# Nanobody design against a cyanobacterial cold shock domain protein

Target, a cold shock domain-containing protein from Cyanophyceae: MHKGKLTVWKDDKGFGFIKPEKGGQEVFIHITALKNSNQRPKVGETIYYQIAVEKNGKLRAKSALIEGDISQPKSSGFFWL

Starting nanobody, numbered sequentially along the chain: QVQLQESGGGLVQAGGSLRLSCAASGQTSSISLLGWFRQAPGKEREFVALIRVVSGDTYYADSVQGRFTISRDNAETTVYLQMNSLKPEDTAVYYCAAQPLTRYYPDEPYFYWGQGTQVTVSS

Predicted complex (target, then binder):
Amino acid sequence: MHKGKLTVWKDDKGFGFIKPEKGGQEVFIHITALKNSNQRPKVGETIYYQIAVEKNGKLRAKSALIEGDISQPKSSGFFWL
Amino acid sequence: QVQLQESGGGLVQAGGSLRLSCAASGQTSSISLLGWFRQAPGKEREFVALIRVVSGDTYYADSVQGRFTISRDNAETTVYLQMNSLKPEDTAVYYCAAQPLTRYYPDEPYFYWGQGTQVTVSS
């Protein structure tokens, strides 16, 4: 699990970029990587994410969570399934 | 500008090993991602292994996971691909690739490419 800060969010297009905590190139994130989040993404938020590498070698975030969503479960019944 | 030069290709029997090297020159401080792609005859070029320069994180195509290892020289301008347990389907031209330290959009190609080195694995 990687950690970074959302530095760009283009709300009308549904994508942005994450600056990794370890530094280096920013990682592309599409809103579909945040489908488990009820929060609207905002620049400055901490994002936990995995990296998918496409067949063409391009990297993007997947299975991403905004910090805060991790500490406040949406439903206790859901997490037991 | 970044220039990439591969070396270490050749003919090897199935089950054998080979080590590829790629030397980067020019504006190398701008490189954020280094790695290897390959292209077999009649196929599209495909991702093999990548390493992020700053973090050292590595990524492998499923077809080579556990058999190939990407690494970097501590002096930082050379990237290696150690290829073990080689199979005939690994036969391809192998290309070194570098991506600059810039924001990366998925629909834009940002790799610099080497000239390629032939790897041939005989059965």

All structures and binding outcomes here were computed, and none was measured.

## Step 1: Val54Ile and Thr102Ser

Variant Val54Ile/Thr102Ser showed essentially no change in predicted affinity. In CDR2, Ile54 lay against target Gly23 and Gly24, as valine had. In CDR3, Ser102 kept threonine's backbone hydrogen bond to target Gln25, a bond that needs no particular side chain. The starting design remained the current lead.

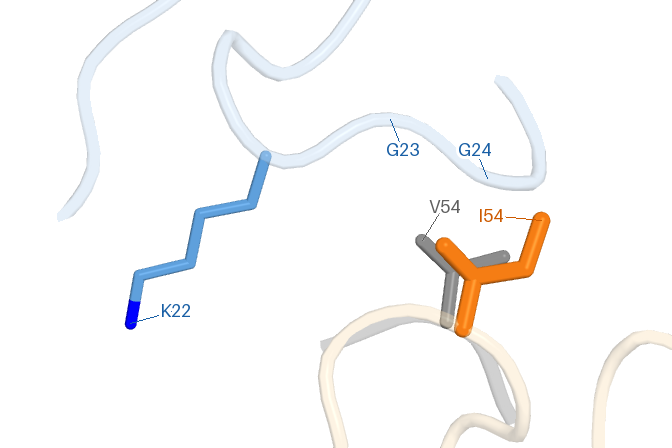
Val54Ile beside target Lys22, Gly23 and Gly24, with the old side chain gray, the new one orange and target residues blue. Here and below, any dashes link polar atoms that lie close in one sampled model; the discussion ignores those that don't recur across predictions.

## Step 2: Val54Ile and Tyr59Ser

Here Val54Ile was paired with Tyr59Ser, and predicted binding was greatly diminished. The variant could not be placed reliably on the target and was dropped. Tyr59, in CDR2, had covered a hydrophobic patch formed by target Ile51, Val53 and Leu59. Since Ile54 had just been tolerated, the likely cause was exchanging that ring for a small polar group.

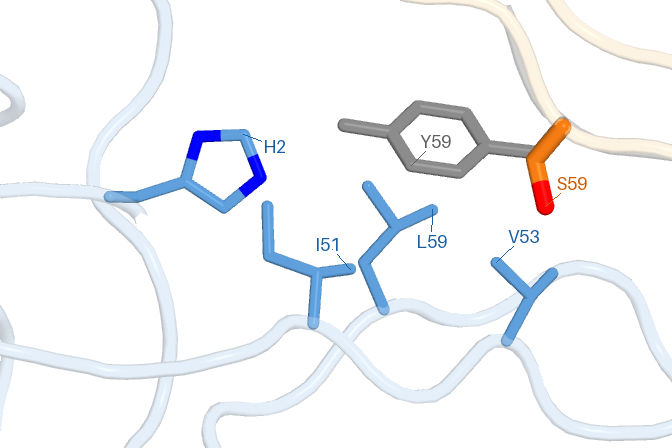
Tyr59Ser overlaid on the earlier pose, with target Ile51, Val53 and Leu59.

## Step 3: Tyr59Asn and Thr102Ser

The Tyr59Asn/Thr102Ser change seemed to hurt predicted binding badly. No dependable complex emerged, and the current lead stood. Ser102 had appeared harmless in step 1, which again pointed to binder position 59. Asparagine's short, polar amide is a poor substitute for an aromatic ring against three aliphatic side chains.

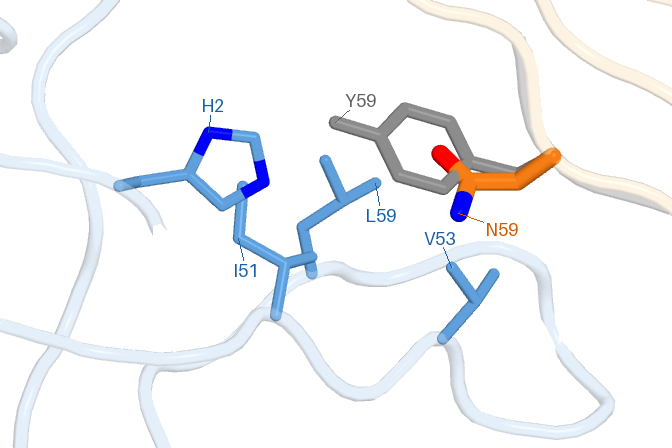
Tyr59Asn overlaid on the earlier pose, near target Ile51, Val53 and Leu59.

## Step 4: Glu108Gln and Phe111Trp

Variant Glu108Gln/Phe111Trp gained predicted affinity and became the current lead. Both positions lie in CDR3, but neither residue at 108 touched the target consistently. Trp111 kept phenylalanine's contact with target Gly57 and added a hydrogen bond to the backbone of target Asn56, which an indole NH can donate and a phenyl ring cannot.

Elsewhere, binder Tyr105 gained contacts with target Gln25 and Lys58 and a hydrogen bond to the backbone of target Leu59, while binder Ser32 lost touch with Gln25. Tryptophan offered the more visible explanation, but neither mutation was tested alone.

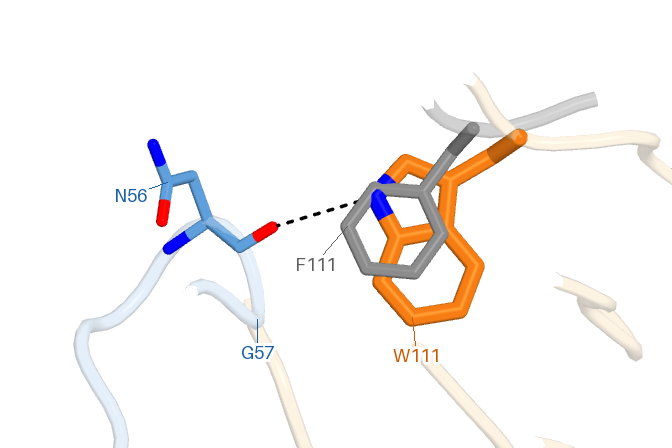
Phe111Trp with target Asn56 and Gly57.

## Step 5: Val54Trp and Leu101Ser

With Val54Trp and Leu101Ser, modelled binding was sharply diminished. The pose became uncertain, and neither mutation was kept. Val54 had rested on target Gly23 and Gly24, and CDR3 Leu101 on target Gln25. Tryptophan may have been too bulky so close to the target backbone, though the loss of leucine could also have contributed.

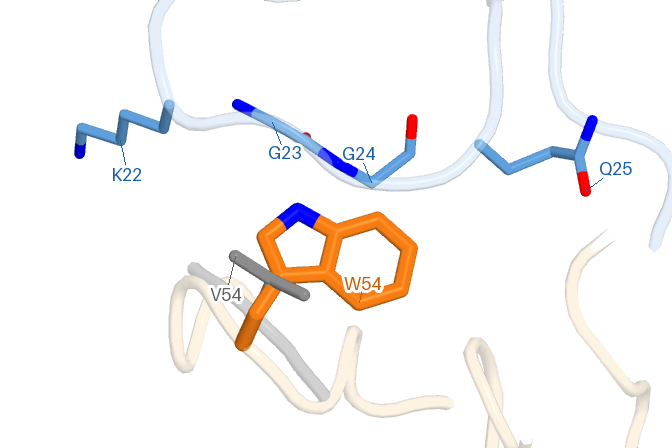
Val54Trp overlaid on the earlier pose, beside target Lys22 through Gln25.

## Step 6: Val54Gly and Tyr105Ser

The Val54Gly/Tyr105Ser change seemed to hurt predicted affinity, and the current lead was retained. The variant had no well-defined placement. Glycine removed the side chain facing target Gly23 and Gly24, while serine removed a ring that had reached target Gln25, Lys58 and Leu59. Either loss of contact surface could have accounted for the result.

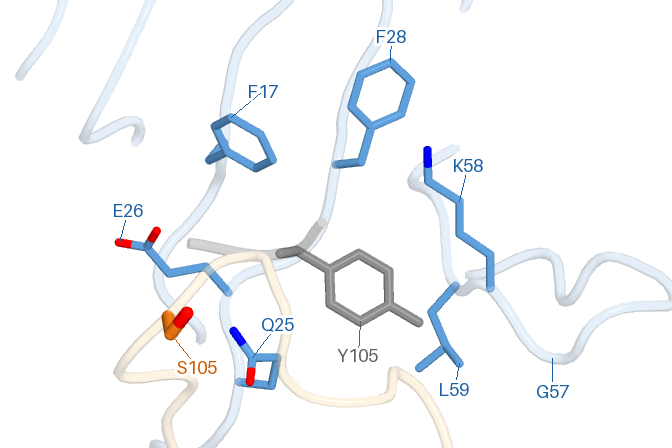
Tyr105Ser overlaid on the earlier pose, with target residues including Gln25, Lys58 and Leu59.

## Step 7: Leu33Ile and Arg103Phe

Variant Leu33Ile/Arg103Phe suffered a large loss in computed affinity and was discarded without a trustworthy pose. CDR1 Leu33 had contacted target Leu59, whereas CDR3 Arg103 had only grazed target Gln25 and Glu26. Altered branching at 33, or removal of a positive charge near Glu26, might have mattered, but these sparse contacts did not explain so large a drop.

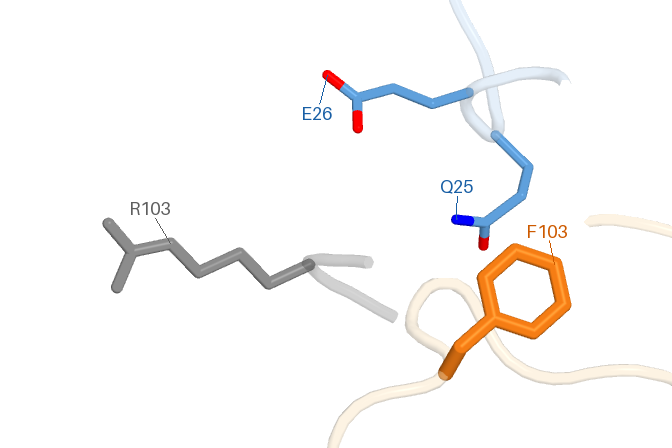
Arg103Phe overlaid on the earlier pose, near target Gln25 and Glu26.

## Step 8: Arg52Asp and Thr102Ser

Here Arg52Asp was examined with Thr102Ser. Predicted binding was enhanced, and both entered the current lead. In CDR2, Asp52 still hydrogen-bonded to the backbone of target Gln25 but gave up arginine's contact with target Leu59. Ser102 kept its backbone bond to Gln25 and lost a second bond that threonine had made. Binder Ser32 gained a hydrogen bond to Gln25, and binder Leu50 drew away from target Gly57.

A short carboxylate, able to accept a bond from a backbone NH, may have fitted this loop better than a long cation. Step 1 hinted that Ser102 contributed little, but Asp52 was never isolated.

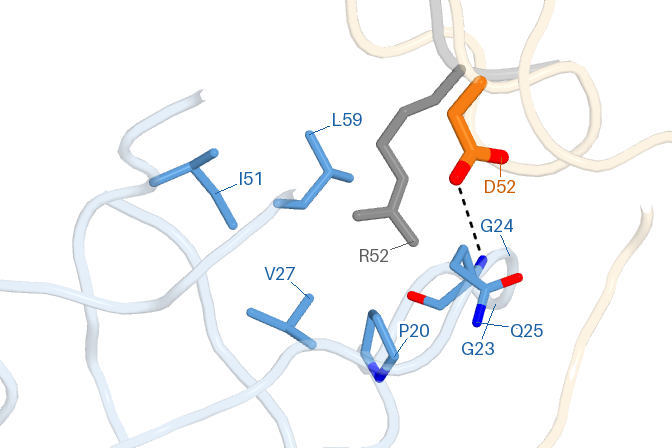
Arg52Asp with target residues including Gly24, Gln25 and Leu59.

## Step 9: Tyr59Val and Pro100Ser

The Tyr59Val/Pro100Ser change seemed very damaging to modelled binding. It yielded no credible complex and was set aside. Valine is hydrophobic, but was probably too short to span target Ile51, Val53 and Leu59. Pro100 had merely brushed target Gln25, although replacing it could also have loosened CDR3.

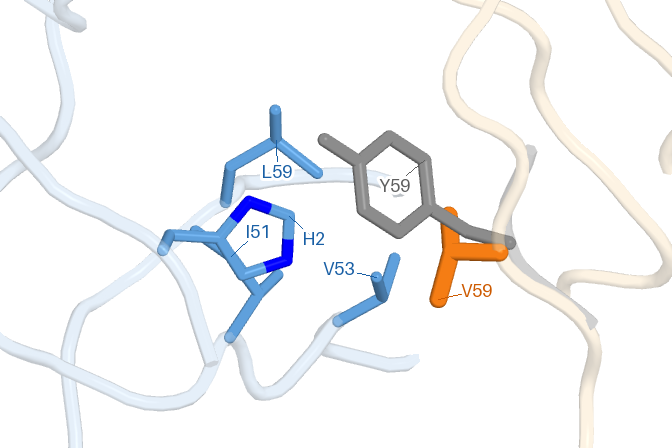
Tyr59Val overlaid on the earlier pose, facing target Ile51, Val53 and Leu59.

## Step 10: Val54Met and Ser55Gly

Variant Val54Met/Ser55Gly lost predicted affinity, leaving the current lead in place. Met54 touched target Gly24 but no longer Gly23, and Gly55 lost serine's contact with target Lys22. The bond from binder Asp52 to the Gln25 backbone also disappeared, as did the salt bridge from binder Asp57 to Lys22. Two more flexible residues may have unsettled the CDR2 turn and its neighbours.

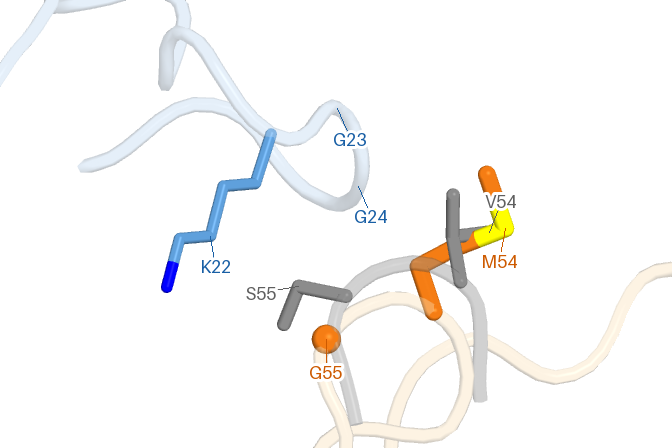
Val54Met and Ser55Gly beside target Lys22, Gly23 and Gly24.

## Step 11: Ser32Asn and Tyr59Gly

With Ser32Asn and Tyr59Gly, expected binding was severely diminished, and the pair was rejected. No reliable binding mode was found. Glycine left nothing to cover target Ile51, Val53 and Leu59, in keeping with the earlier losses at this binder position. Asn32 may also have disturbed the hydrogen bond from CDR1 to target Gln25.

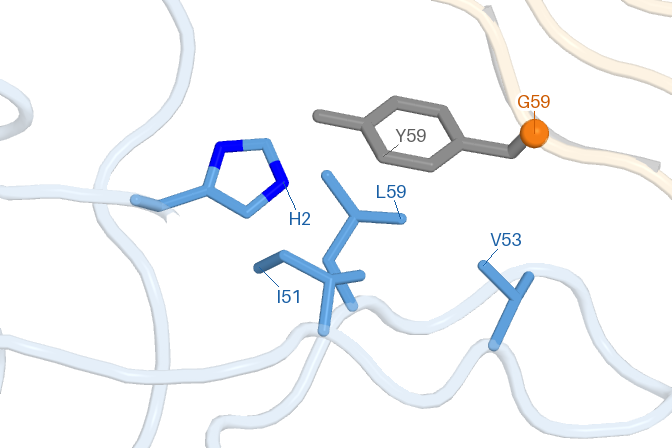
Tyr59Gly overlaid on the earlier pose, with target Ile51, Val53 and Leu59.

## Step 12: Leu50Lys and Tyr104Leu

The Leu50Lys/Tyr104Leu change seemed to hurt predicted binding greatly and was not carried forward. The variant's position on the target was unresolved. CDR2 Leu50 had lightly touched target Val53 and Gly57, so lysine may have put an unpaired charge into nonpolar surroundings. In CDR3, Leu104 replaced a ring that had lain against target Val8 and Phe17.

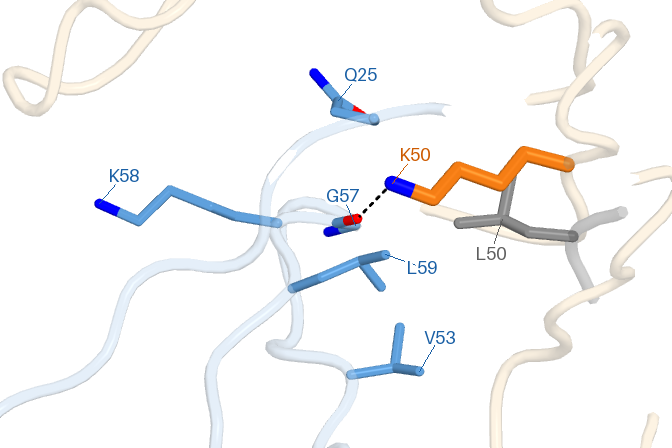
Leu50Lys with target residues including Val53, Gly57 and Lys58.

## Step 13: Asp52Tyr and Ser102Glu

Variant Asp52Tyr/Ser102Glu showed a steep fall in predicted affinity, had no convincing pose and was dropped. Both original residues had hydrogen-bonded to target Gln25. Tyrosine's rigid ring may not have fitted where aspartate and the flexible arginine had, and Glu102 could have been repelled by nearby target Glu26.

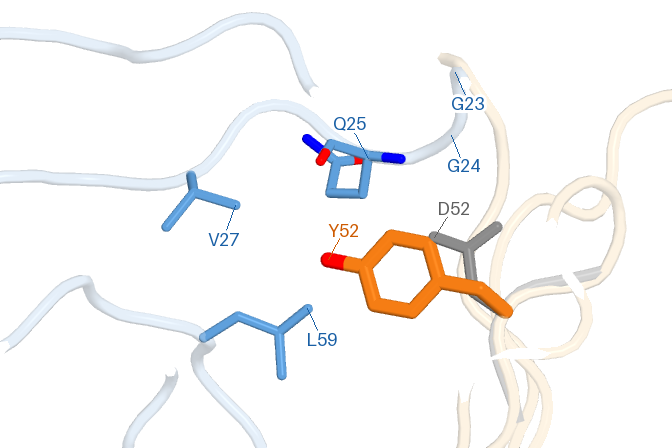
Asp52Tyr overlaid on the earlier pose, near target Gly24, Gln25 and Leu59.

## Step 14: Asp57Trp and Tyr104Asn

Here Asp57Trp was combined with Tyr104Asn. Predicted binding was about the same, so the current lead stayed. In CDR2, Trp57 exchanged the salt bridge to target Lys22 for contact with target His2. Asn104 lost target Val8, kept Phe17 and added a backbone hydrogen bond to Glu26.

The new contacts may have offset the lost ones. Evidently neither the salt bridge nor the ring at 104 was indispensable, which shifted suspicion in step 12 toward Lys50.

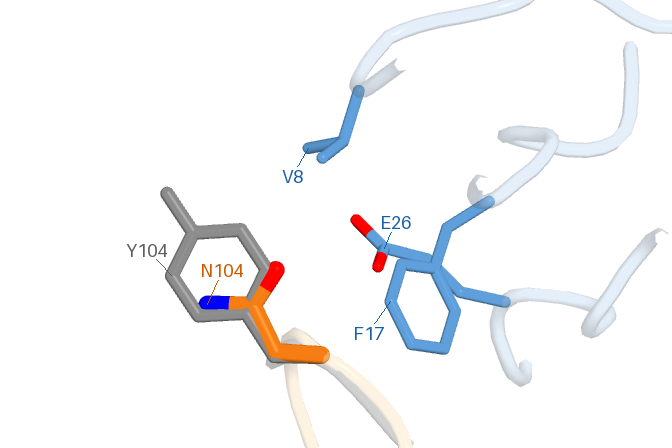
Tyr104Asn with target Val8, Phe17 and Glu26.

## Step 15: Ser55Thr and Tyr59Ser

The Ser55Thr/Tyr59Ser change seemed to weaken computed binding drastically. The complex could not be modelled with confidence, and the variant was discarded. Threonine added only a methyl group at the position beside target Lys22. As in step 2, exposing target Ile51, Val53 and Leu59 was the more plausible cause.

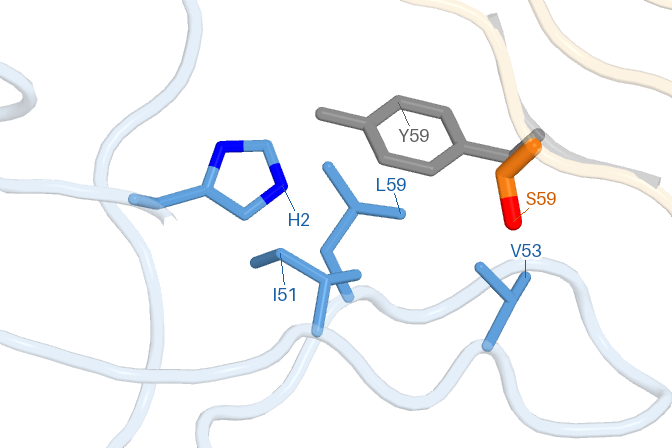
Tyr59Ser overlaid on the earlier pose, beside target Ile51, Val53 and Leu59.

## Step 16: Asp52Tyr and Val54Gly

Variant Asp52Tyr/Val54Gly lost much of its predicted affinity and was not kept. Its placement was again uncertain. The mutations removed both the carboxylate bonded to the backbone of target Gln25 and the side chain against target Gly23 and Gly24. Each had appeared in an earlier weakened variant, so their effects could not be separated.

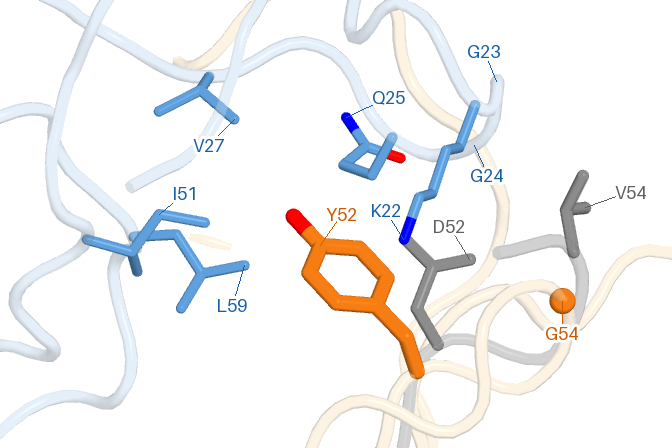
Asp52Tyr and Val54Gly with target residues including Gly23, Gly24 and Gln25.

## Step 17: Leu101Gly and Asp107Pro

With Leu101Gly and Asp107Pro, predicted binding was enhanced, and the variant became the current lead. Leu101 had only skimmed target Gly24 and Gln25, and glycine kept a faint contact with Gln25. Pro107 made no persistent contact, giving up aspartate's salt bridge to target Lys58 and backbone hydrogen bond to target Asn56.

The gains lay elsewhere. Binder Ser102 formed a backbone-to-backbone bond with target Glu26, Asp52 reached target Gly24, and Leu50 returned to target Gly57. Meanwhile, binder Leu33, Tyr104 and Tyr105 lost contact with target Leu59, Val8 and Gln25, respectively. Glycine's freedom and proline's rigidity may together have reshaped CDR3 to suit the target.

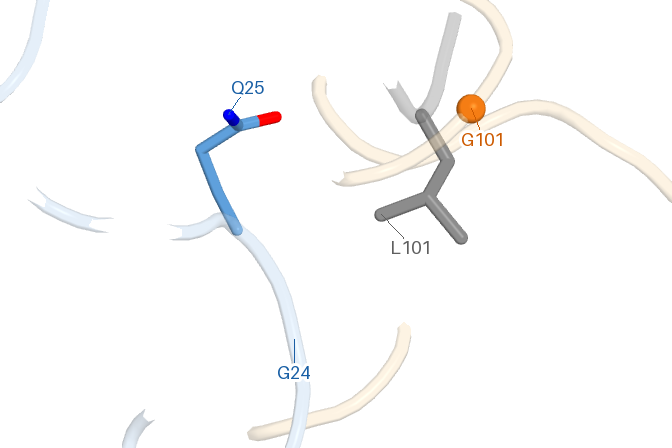
Leu101Gly with target Gly24 and Gln25.

## The final design

The step 17 variant was the best overall, with a confidently modelled interface and far better predicted binding than the start. It carried Arg52Asp, Leu101Gly, Thr102Ser, Asp107Pro, Glu108Gln and Phe111Trp.

Final sequence: QVQLQESGGGLVQAGGSLRLSCAASGQTSSISLLGWFRQAPGKEREFVALIDVVSGDTYYADSVQGRFTISRDNAETTVYLQMNSLKPEDTAVYYCAAQPGSRYYPPQPYWYWGQGTQVTVSS

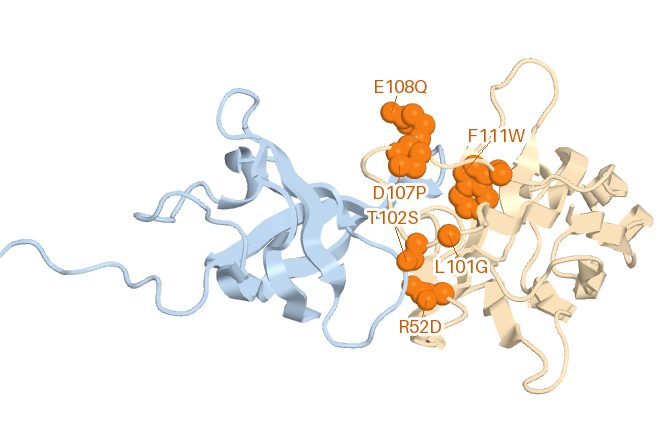
The whole final complex, with the target pale blue, the binder pale orange and side chains that differ from the start as orange spheres.

## What this target wants from a binder

The predictions most consistently favored a large aromatic residue, tyrosine, at binder position 59, covering target Ile51, Val53 and Leu59. Every variant with serine, asparagine, valine or glycine there fared far worse.

Along target Lys22 through Glu26, they favored compact side chains and hydrogen bonding: binder Ser32, Asp52 and Ser102 around Gln25, valine or isoleucine at 54 against the two glycines, and Ser55 beside Lys22. The Asp57 salt bridge appeared replaceable.

Target Val53 through Gly57 was met by nonpolar binder residues: framework Phe37 and Phe47, together with Leu50 and Trp111. In the final model, binder Tyr104 lay among target Phe17, Gln25, Glu26, Lys58 and Leu59, while Tyr105 reached Val8, Lys10 and Phe17. The predictions also favored Gly101 with Pro107, probably for loop shape.

Beyond shrinking position 59, the models argued against tyrosine at 52, glycine, methionine or tryptophan at 54, lysine at 50, glutamate at 102 and serine at 105. These cautions remain tentative, because each came from a double mutant.